Nanobody substitutions against a bacterial RelE/ParE family toxin

The target is a type II toxin-antitoxin system RelE/ParE family toxin: MTLQVFQSPLFERQKKHLHPKEIGILDDVIRRLSDDPQIGQEKKGDLASVCVYKFKVKTRLLLLAYEFNESELLLISIESHQHFYRDLKRYIKA

The starting nanobody, numbered sequentially rather than by an antibody scheme: QVQLVESGGGLVQAGGSLRLSCAASGAVSSLRAMTWFRQAPGKEREFVAAVRLRYDFTTYLPSVKGRFTISRDNAKNTVYLQMSSLKPEDTAVYYCGGIKGFSALPTGNVDYWGQGTQVTVSS

Here is the predicted structure of the unmutated complex.
């Protein structure tokens, strides 16, 4: 079943800075995740329950952080690899 | 499976302050957000504030924004509502809610409710 999708404020801001081609591919990734959220990698420690899905657009590697339950998908952040984990950890509390 | 216990209500003069607490126990790891609602006599229960437990963002009813602050102590599984500049129209029973889903906004489902705590603001 397709999960209902929600976006964090951070994800909304970051999406606005993506190139149009990147947004198109991201939208396809979101559709895949809403049908099968287990294709990403579940993280541990400070990021427990957060999943990350990596994908390329031309030469850029983008990482999408998300969380899900049995009916819902939360998009947390979308960023290139260099600062992704630092920025994600800074955004997530306890 | 989650129990919510509110405290901190009472009688206060207009312009005054109160701090409400909501302690969560039981299966607290299932919660994604905690929220405050209020209900005045003869009115429907009204959203007041919410905080996502993993993400540092909050949402407020416009009429309380700037006067009320929701916060949390994750070590105690407790959420607070600091109310300042209180007005007679803030008089209500305040309910703590626990939310398992990611829709922590006014239109979302609240999965667990506390029993409520009375706040009365005199003129």

Every structure and outcome here is a computer's prediction, not a laboratory measurement.

The binder's Ser103, in CDR3, rests against target Phe6. Does S103I make the association less stable?

Result: Yes, it is predicted to be less stable. The mutant has no reliable pose to explain why, and the starting design remains the parent.

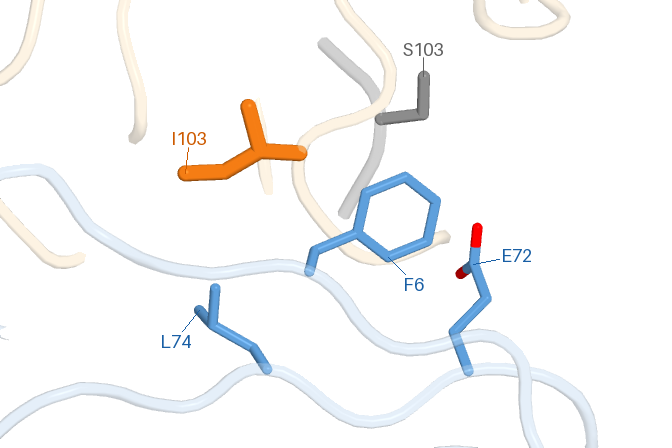
S103I on the parent's pose near target Phe6, Glu72 and Leu74, with the old side chain gray, the new one orange and target residues blue. Here and below, any dashes link polar atoms that lie close in one sampled model; the text follows the consensus of the predictions, so the two can differ.

The binder's Pro106, also in CDR3, has no lasting contact with the target. If we make P106R, do we lose affinity?

Result: No, predicted affinity rises, and this mutant becomes the parent. Arg106 forms a salt bridge with target Glu70. The pose shifts: binder Arg52 pairs with target Glu72, and binder Tyr55 and Phe57 reach target Ser8 and Phe6, while binder Arg54 loses hydrogen bonds to target Ala48 and Ser49. Positive charge probably suits this acidic stretch.

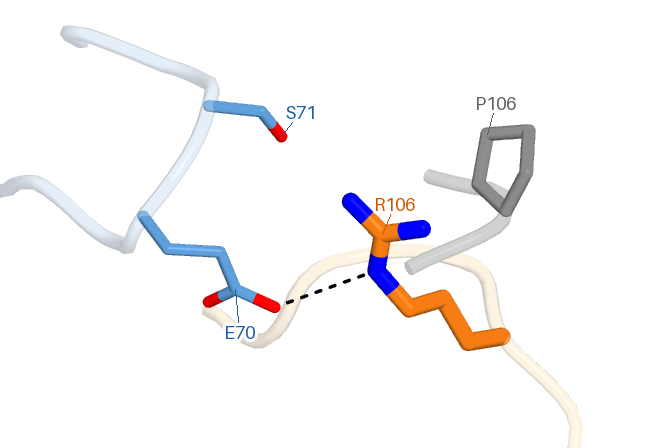
P106R near target Glu70 and Ser71, with the old binder laid onto the new pose.

The binder's Phe102, in CDR3, lies against target Glu67, Phe68, Asn69, Glu72 and Leu74, with a backbone hydrogen bond to Asn69. Would swapping the parent for F102L improve our hit?

Result: No, the predicted change is lateral, so the parent stays. Leu102 touches only target Glu67, while binder Tyr55 trades target Ser8 and Leu74 for Ile92 and a backbone bond to Tyr91. The ring seems dispensable, perhaps because other contacts compensate.

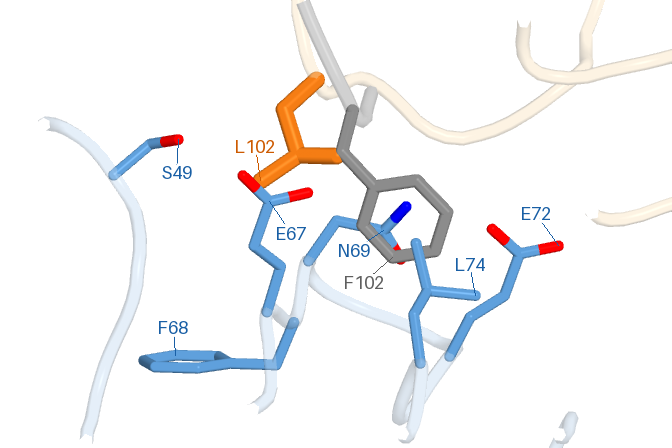
F102L near target Glu67, Phe68, Asn69, Glu72 and Leu74.

Alongside that same Phe102, the binder's Ser103 now grazes target Asn69 and Glu72, and its Arg106 pairs with target Glu70. Does F102A/S103Y/R106K leave affinity intact?

Result: No, predicted affinity drops sharply, and no dependable pose emerges. Lysine keeps the charge at 106, but the loss cannot be assigned to any one substitution.

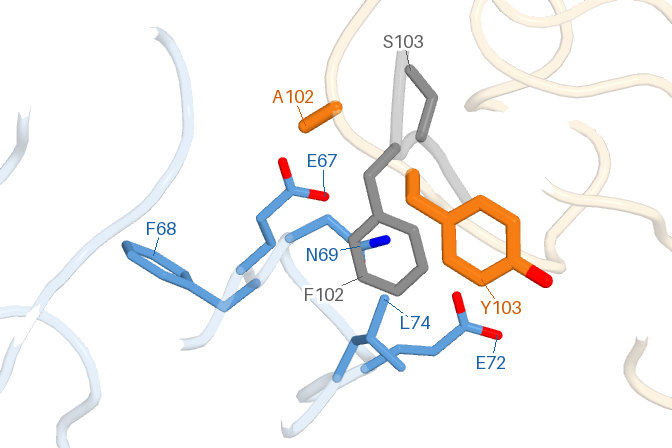
F102A and S103Y near target Glu67, Asn69 and Glu72.

Is F102T, which replaces the binder's ring along target Glu67 to Asn69 with a small polar side chain, an improvement on the parent?

Result: No, it is a predicted step backward. Thr102 keeps the backbone bond to target Asn69 but loses the packing. Binder Arg54 gains bonds to the backbone of target Asp46 and Ala48, yet binder Tyr55 leaves target Ser8 and Leu74. In this parent, the gains apparently fall short of the lost packing.

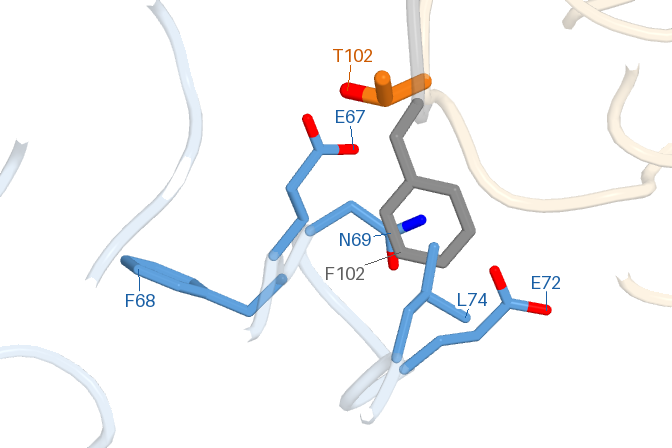
F102T near target Glu67, Phe68 and Asn69.

In the binder's CDR2, Arg52 pairs with target Glu72, and Tyr55 nestles against target Ser8, Leu74, Ile76 and Tyr91. Does R52E/Y55F/F102L, which also replaces the ring beside target Glu67, make the association less stable?

Result: Yes, it is predicted to be far less stable, with no convincing pose. F102L alone was tolerated, so suspicion falls on the other substitutions or the combination. Repulsion between binder Glu52 and target Glu72 is plausible but is not tested alone.

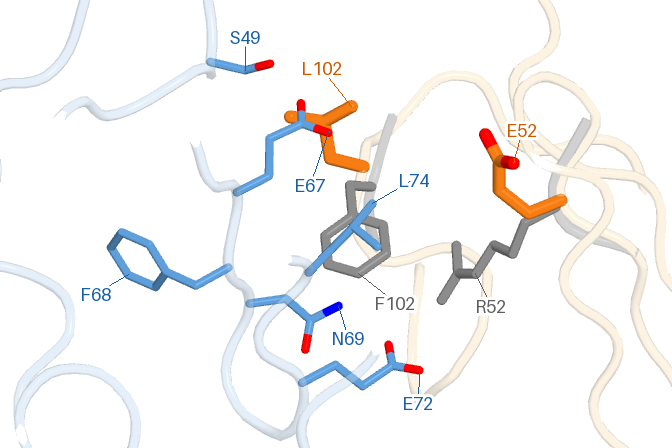
F102L and R52E on the parent's pose near target Glu67, Glu72 and Leu74.

The binder's Phe57, in CDR2, sits against Phe6 and Leu74 on the target's strands. If we make F57L, do we lose affinity?

Result: No, we gain predicted affinity, and F57L is carried forward. Leu57 keeps only the contact with target Leu74, but binder Tyr55 now touches and hydrogen-bonds to target Glu67. A smaller hydrophobic side chain may let the loop settle better.

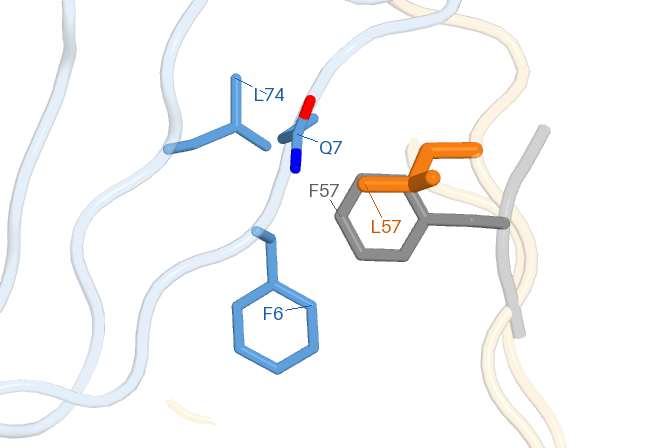
F57L near target Phe6, Gln7 and Leu74.

The binder's Tyr55 now bonds to target Glu67, its Phe102 lies along target Glu67 to Asn69, and its Asn109, in CDR3, brushes target Glu70. Would Y55S/F102R/N109L improve our hit?

Result: No, it is a large predicted setback, without a trustworthy pose. Serine cannot cover the hydrophobic surface that tyrosine did, which may matter, although the substitutions cannot be separated.

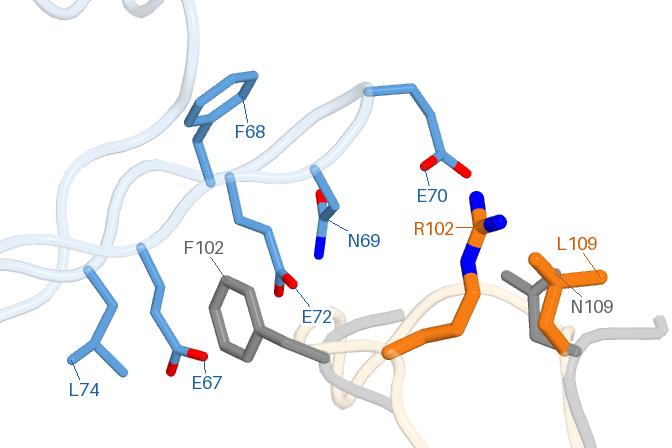
F102R and N109L on the parent's pose near target Glu67, Asn69 and Glu70.

The binder's Leu57 leans on target Leu74. Does L57K leave affinity intact?

Result: No, computed affinity drops steeply. Lys57 touches target Phe6 instead of Leu74. A charged group is probably unwelcome on this hydrophobic patch.

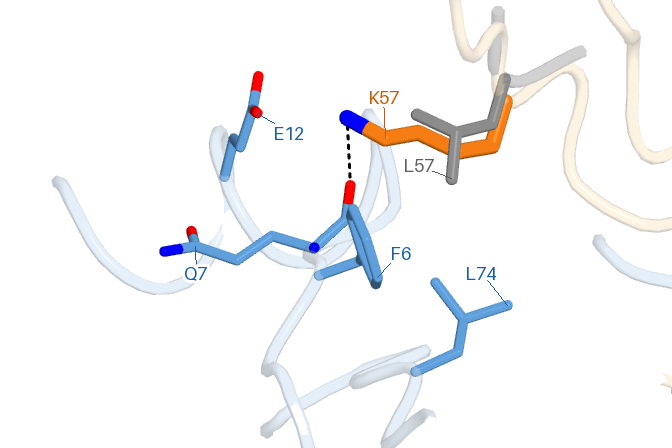
L57K near target Phe6, Gln7, Glu12 and Leu74.

With the binder's Leu57 on target Leu74, and its Phe102 and Ser103 beside target Asn69 and Glu72, is L57R/F102L/S103A an improvement on the parent?

Result: No, it is predicted to be a long step backward, and its placement is uncertain. Charge at 57 is a reasonable suspect given L57K, but this mutant does not isolate it.

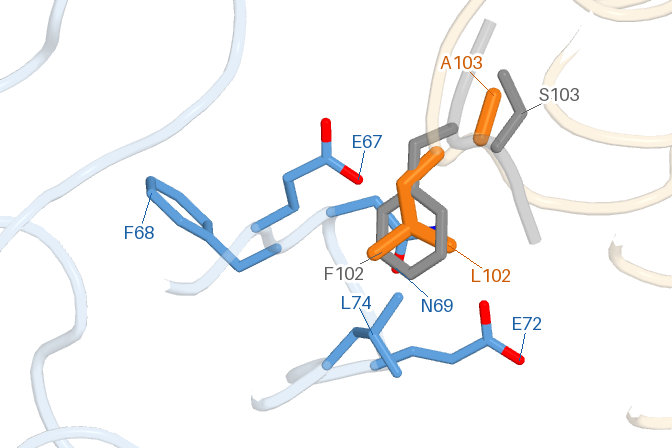
F102L and S103A near target Glu67, Asn69 and Glu72.

The binder's Lys100, in CDR3, has no consistent target contact, while its Phe102 and Ser103 still sit by target Asn69 and Glu72. Does K100R/F102T/S103K make the association less stable?

Result: No, it is predicted to be far more stable, and all three substitutions enter the parent. Thr102 touches and hydrogen-bonds to target Glu67 and keeps the backbone bond to Asn69. Arg100 makes no steady contact, and Lys103 only skims target Asn69 and Glu72. Elsewhere, binder Arg52 reaches target Leu74, binder Arg54 bonds to the backbone of target Asp46, and binder Leu57 meets target Phe6, while binder Arg32 loses its salt bridge to target Glu67.

Added positive charge near the acidic stretch may help, but no substitution earns the credit alone. F102T by itself fared worse in an earlier parent, so its value seems to depend on its surroundings.

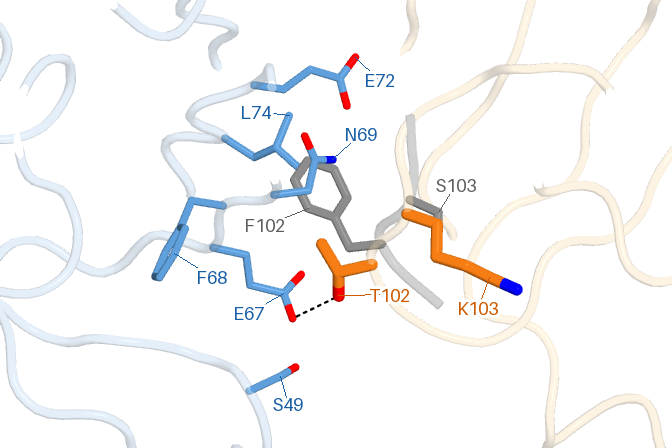
F102T and S103K near target Glu67, Asn69 and Glu72.

The binder's Leu57 now contacts target Phe6, Gln7, Ser8 and Leu74. If we make L57F, do we lose affinity?

Result: Yes, predicted affinity falls a long way. Phe57 touches the same residues, but binder Thr59 loses target Phe6. The ring may crowd the site, though the contacts hardly explain so large a loss.

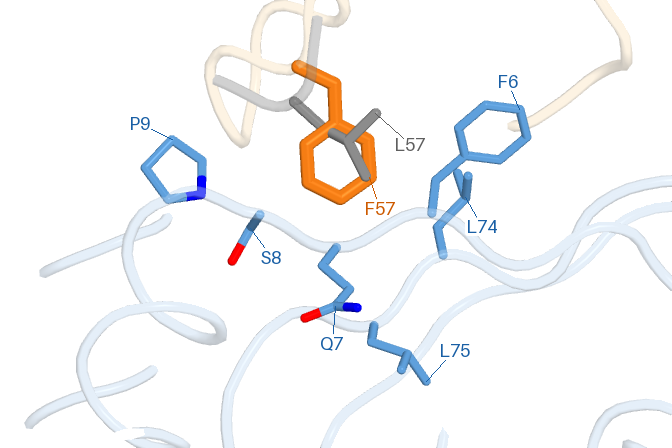
L57F near target Phe6, Gln7, Ser8 and Leu74.

Would L57I, an isomer of the binder's leucine on that same target patch, improve our hit?

Result: No, it is a predicted setback. Ile57 misses target Phe6, and binder Tyr55 loses target Leu74 and Tyr91. Branching closer to the backbone probably disturbs the loop's fit, so hydrophobicity alone seems insufficient.

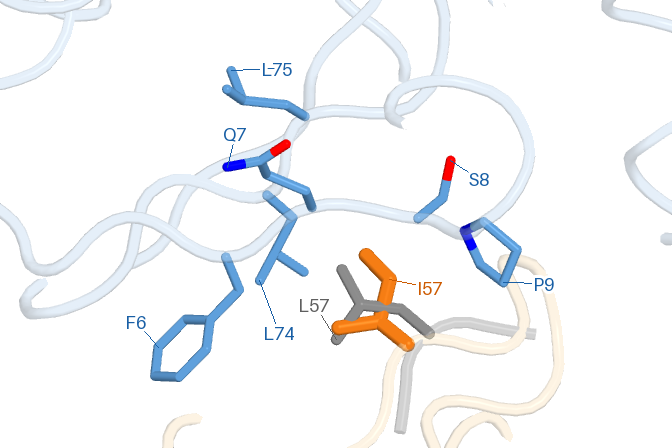
L57I near target Phe6, Gln7, Ser8 and Leu74.

The binder's Thr59, in CDR2, rests on target Phe6. Does T59V leave affinity intact?

Result: Yes, predicted affinity is about the same, and the parent keeps threonine. The similarly shaped Val59 holds that contact, suggesting the hydroxyl matters little. Binder Arg72 also comes near the like-charged target Lys93.

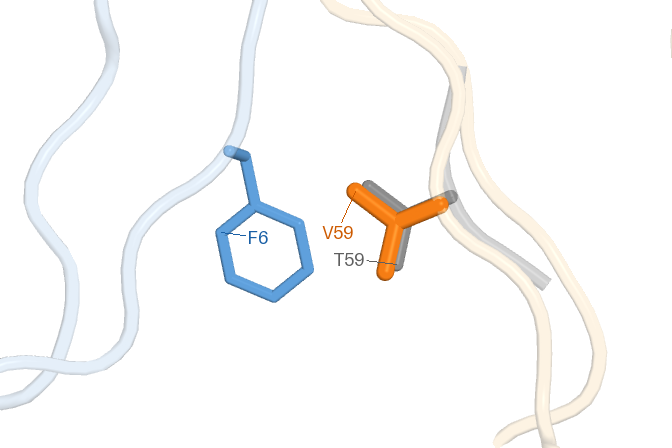
T59V beside target Phe6.

The binder's Ala104, in CDR3, lightly touches target Asn69, Glu70, Ser71 and Glu72. Is A104W an improvement on the parent?

Result: No, it is a major predicted step backward, with no settled pose. There may be too little room for tryptophan against this turn of the target.

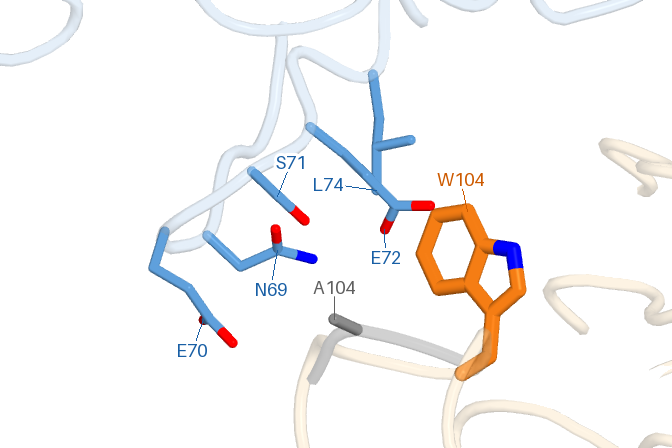
A104W on the parent's pose near target Asn69, Glu70, Ser71 and Glu72.

The binder's Thr102 hydrogen-bonds to target Glu67 and, through the backbone, to Asn69. Does T102Y make the association less stable?

Result: Yes, modelled stability falls, so the parent stays. Tyr102 spreads over target Glu67, Phe68, Asn69, Glu72 and Leu74 and bonds to Glu72, and binder Arg32 regains its salt bridge. However, threonine's bonds disappear, binder Arg52 leaves target Leu74, and binder Arg54 loses the backbone of target Asp46 and Ala48. In this parent, broader packing at 102 seems to come at CDR2's expense.

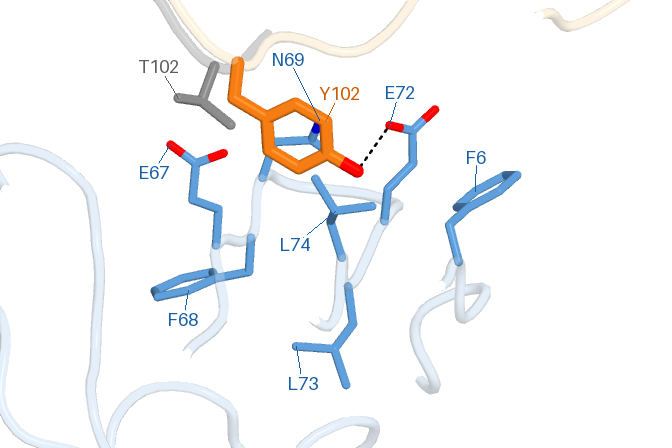
T102Y near target Glu67, Phe68, Asn69, Glu72 and Leu74.

The best design carries F57L/K100R/F102T/S103K/P106R. It is predicted to bind far better than the starting nanobody, with a confidently modelled interface: QVQLVESGGGLVQAGGSLRLSCAASGAVSSLRAMTWFRQAPGKEREFVAAVRLRYDLTTYLPSVKGRFTISRDNAKNTVYLQMSSLKPEDTAVYYCGGIRGTKALRTGNVDYWGQGTQVTVSS

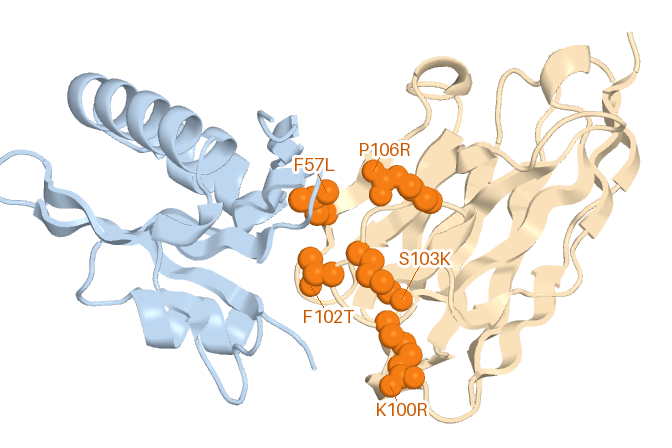
The final complex, with the target pale blue, the binder pale orange and side chains that differ from the start as orange spheres.

What does this target want from a binder? The predictions favor positive charge facing its acidic residues: binder Arg52, Arg54 and Arg106 pair with target Glu72, Glu67 and Glu70, respectively. Arg54 also hydrogen-bonds to target Asp46, Ala48, Ser49 and Lys93. Binder Tyr55 covers target Leu74, Ile76, Tyr91 and Ile92 while bonding to Glu67.

On the target's Phe6 and Leu74 patch, the predictions favor leucine at binder position 57, with threonine or valine at 59. At 102 they favor a small hydrogen-bonding threonine, but only as tested alongside Arg100 and Lys103. They disfavor charge, an aromatic ring or isoleucine at 57, tryptophan at 104, isoleucine at 103 in the starting design, and tyrosine at 102 in the final one.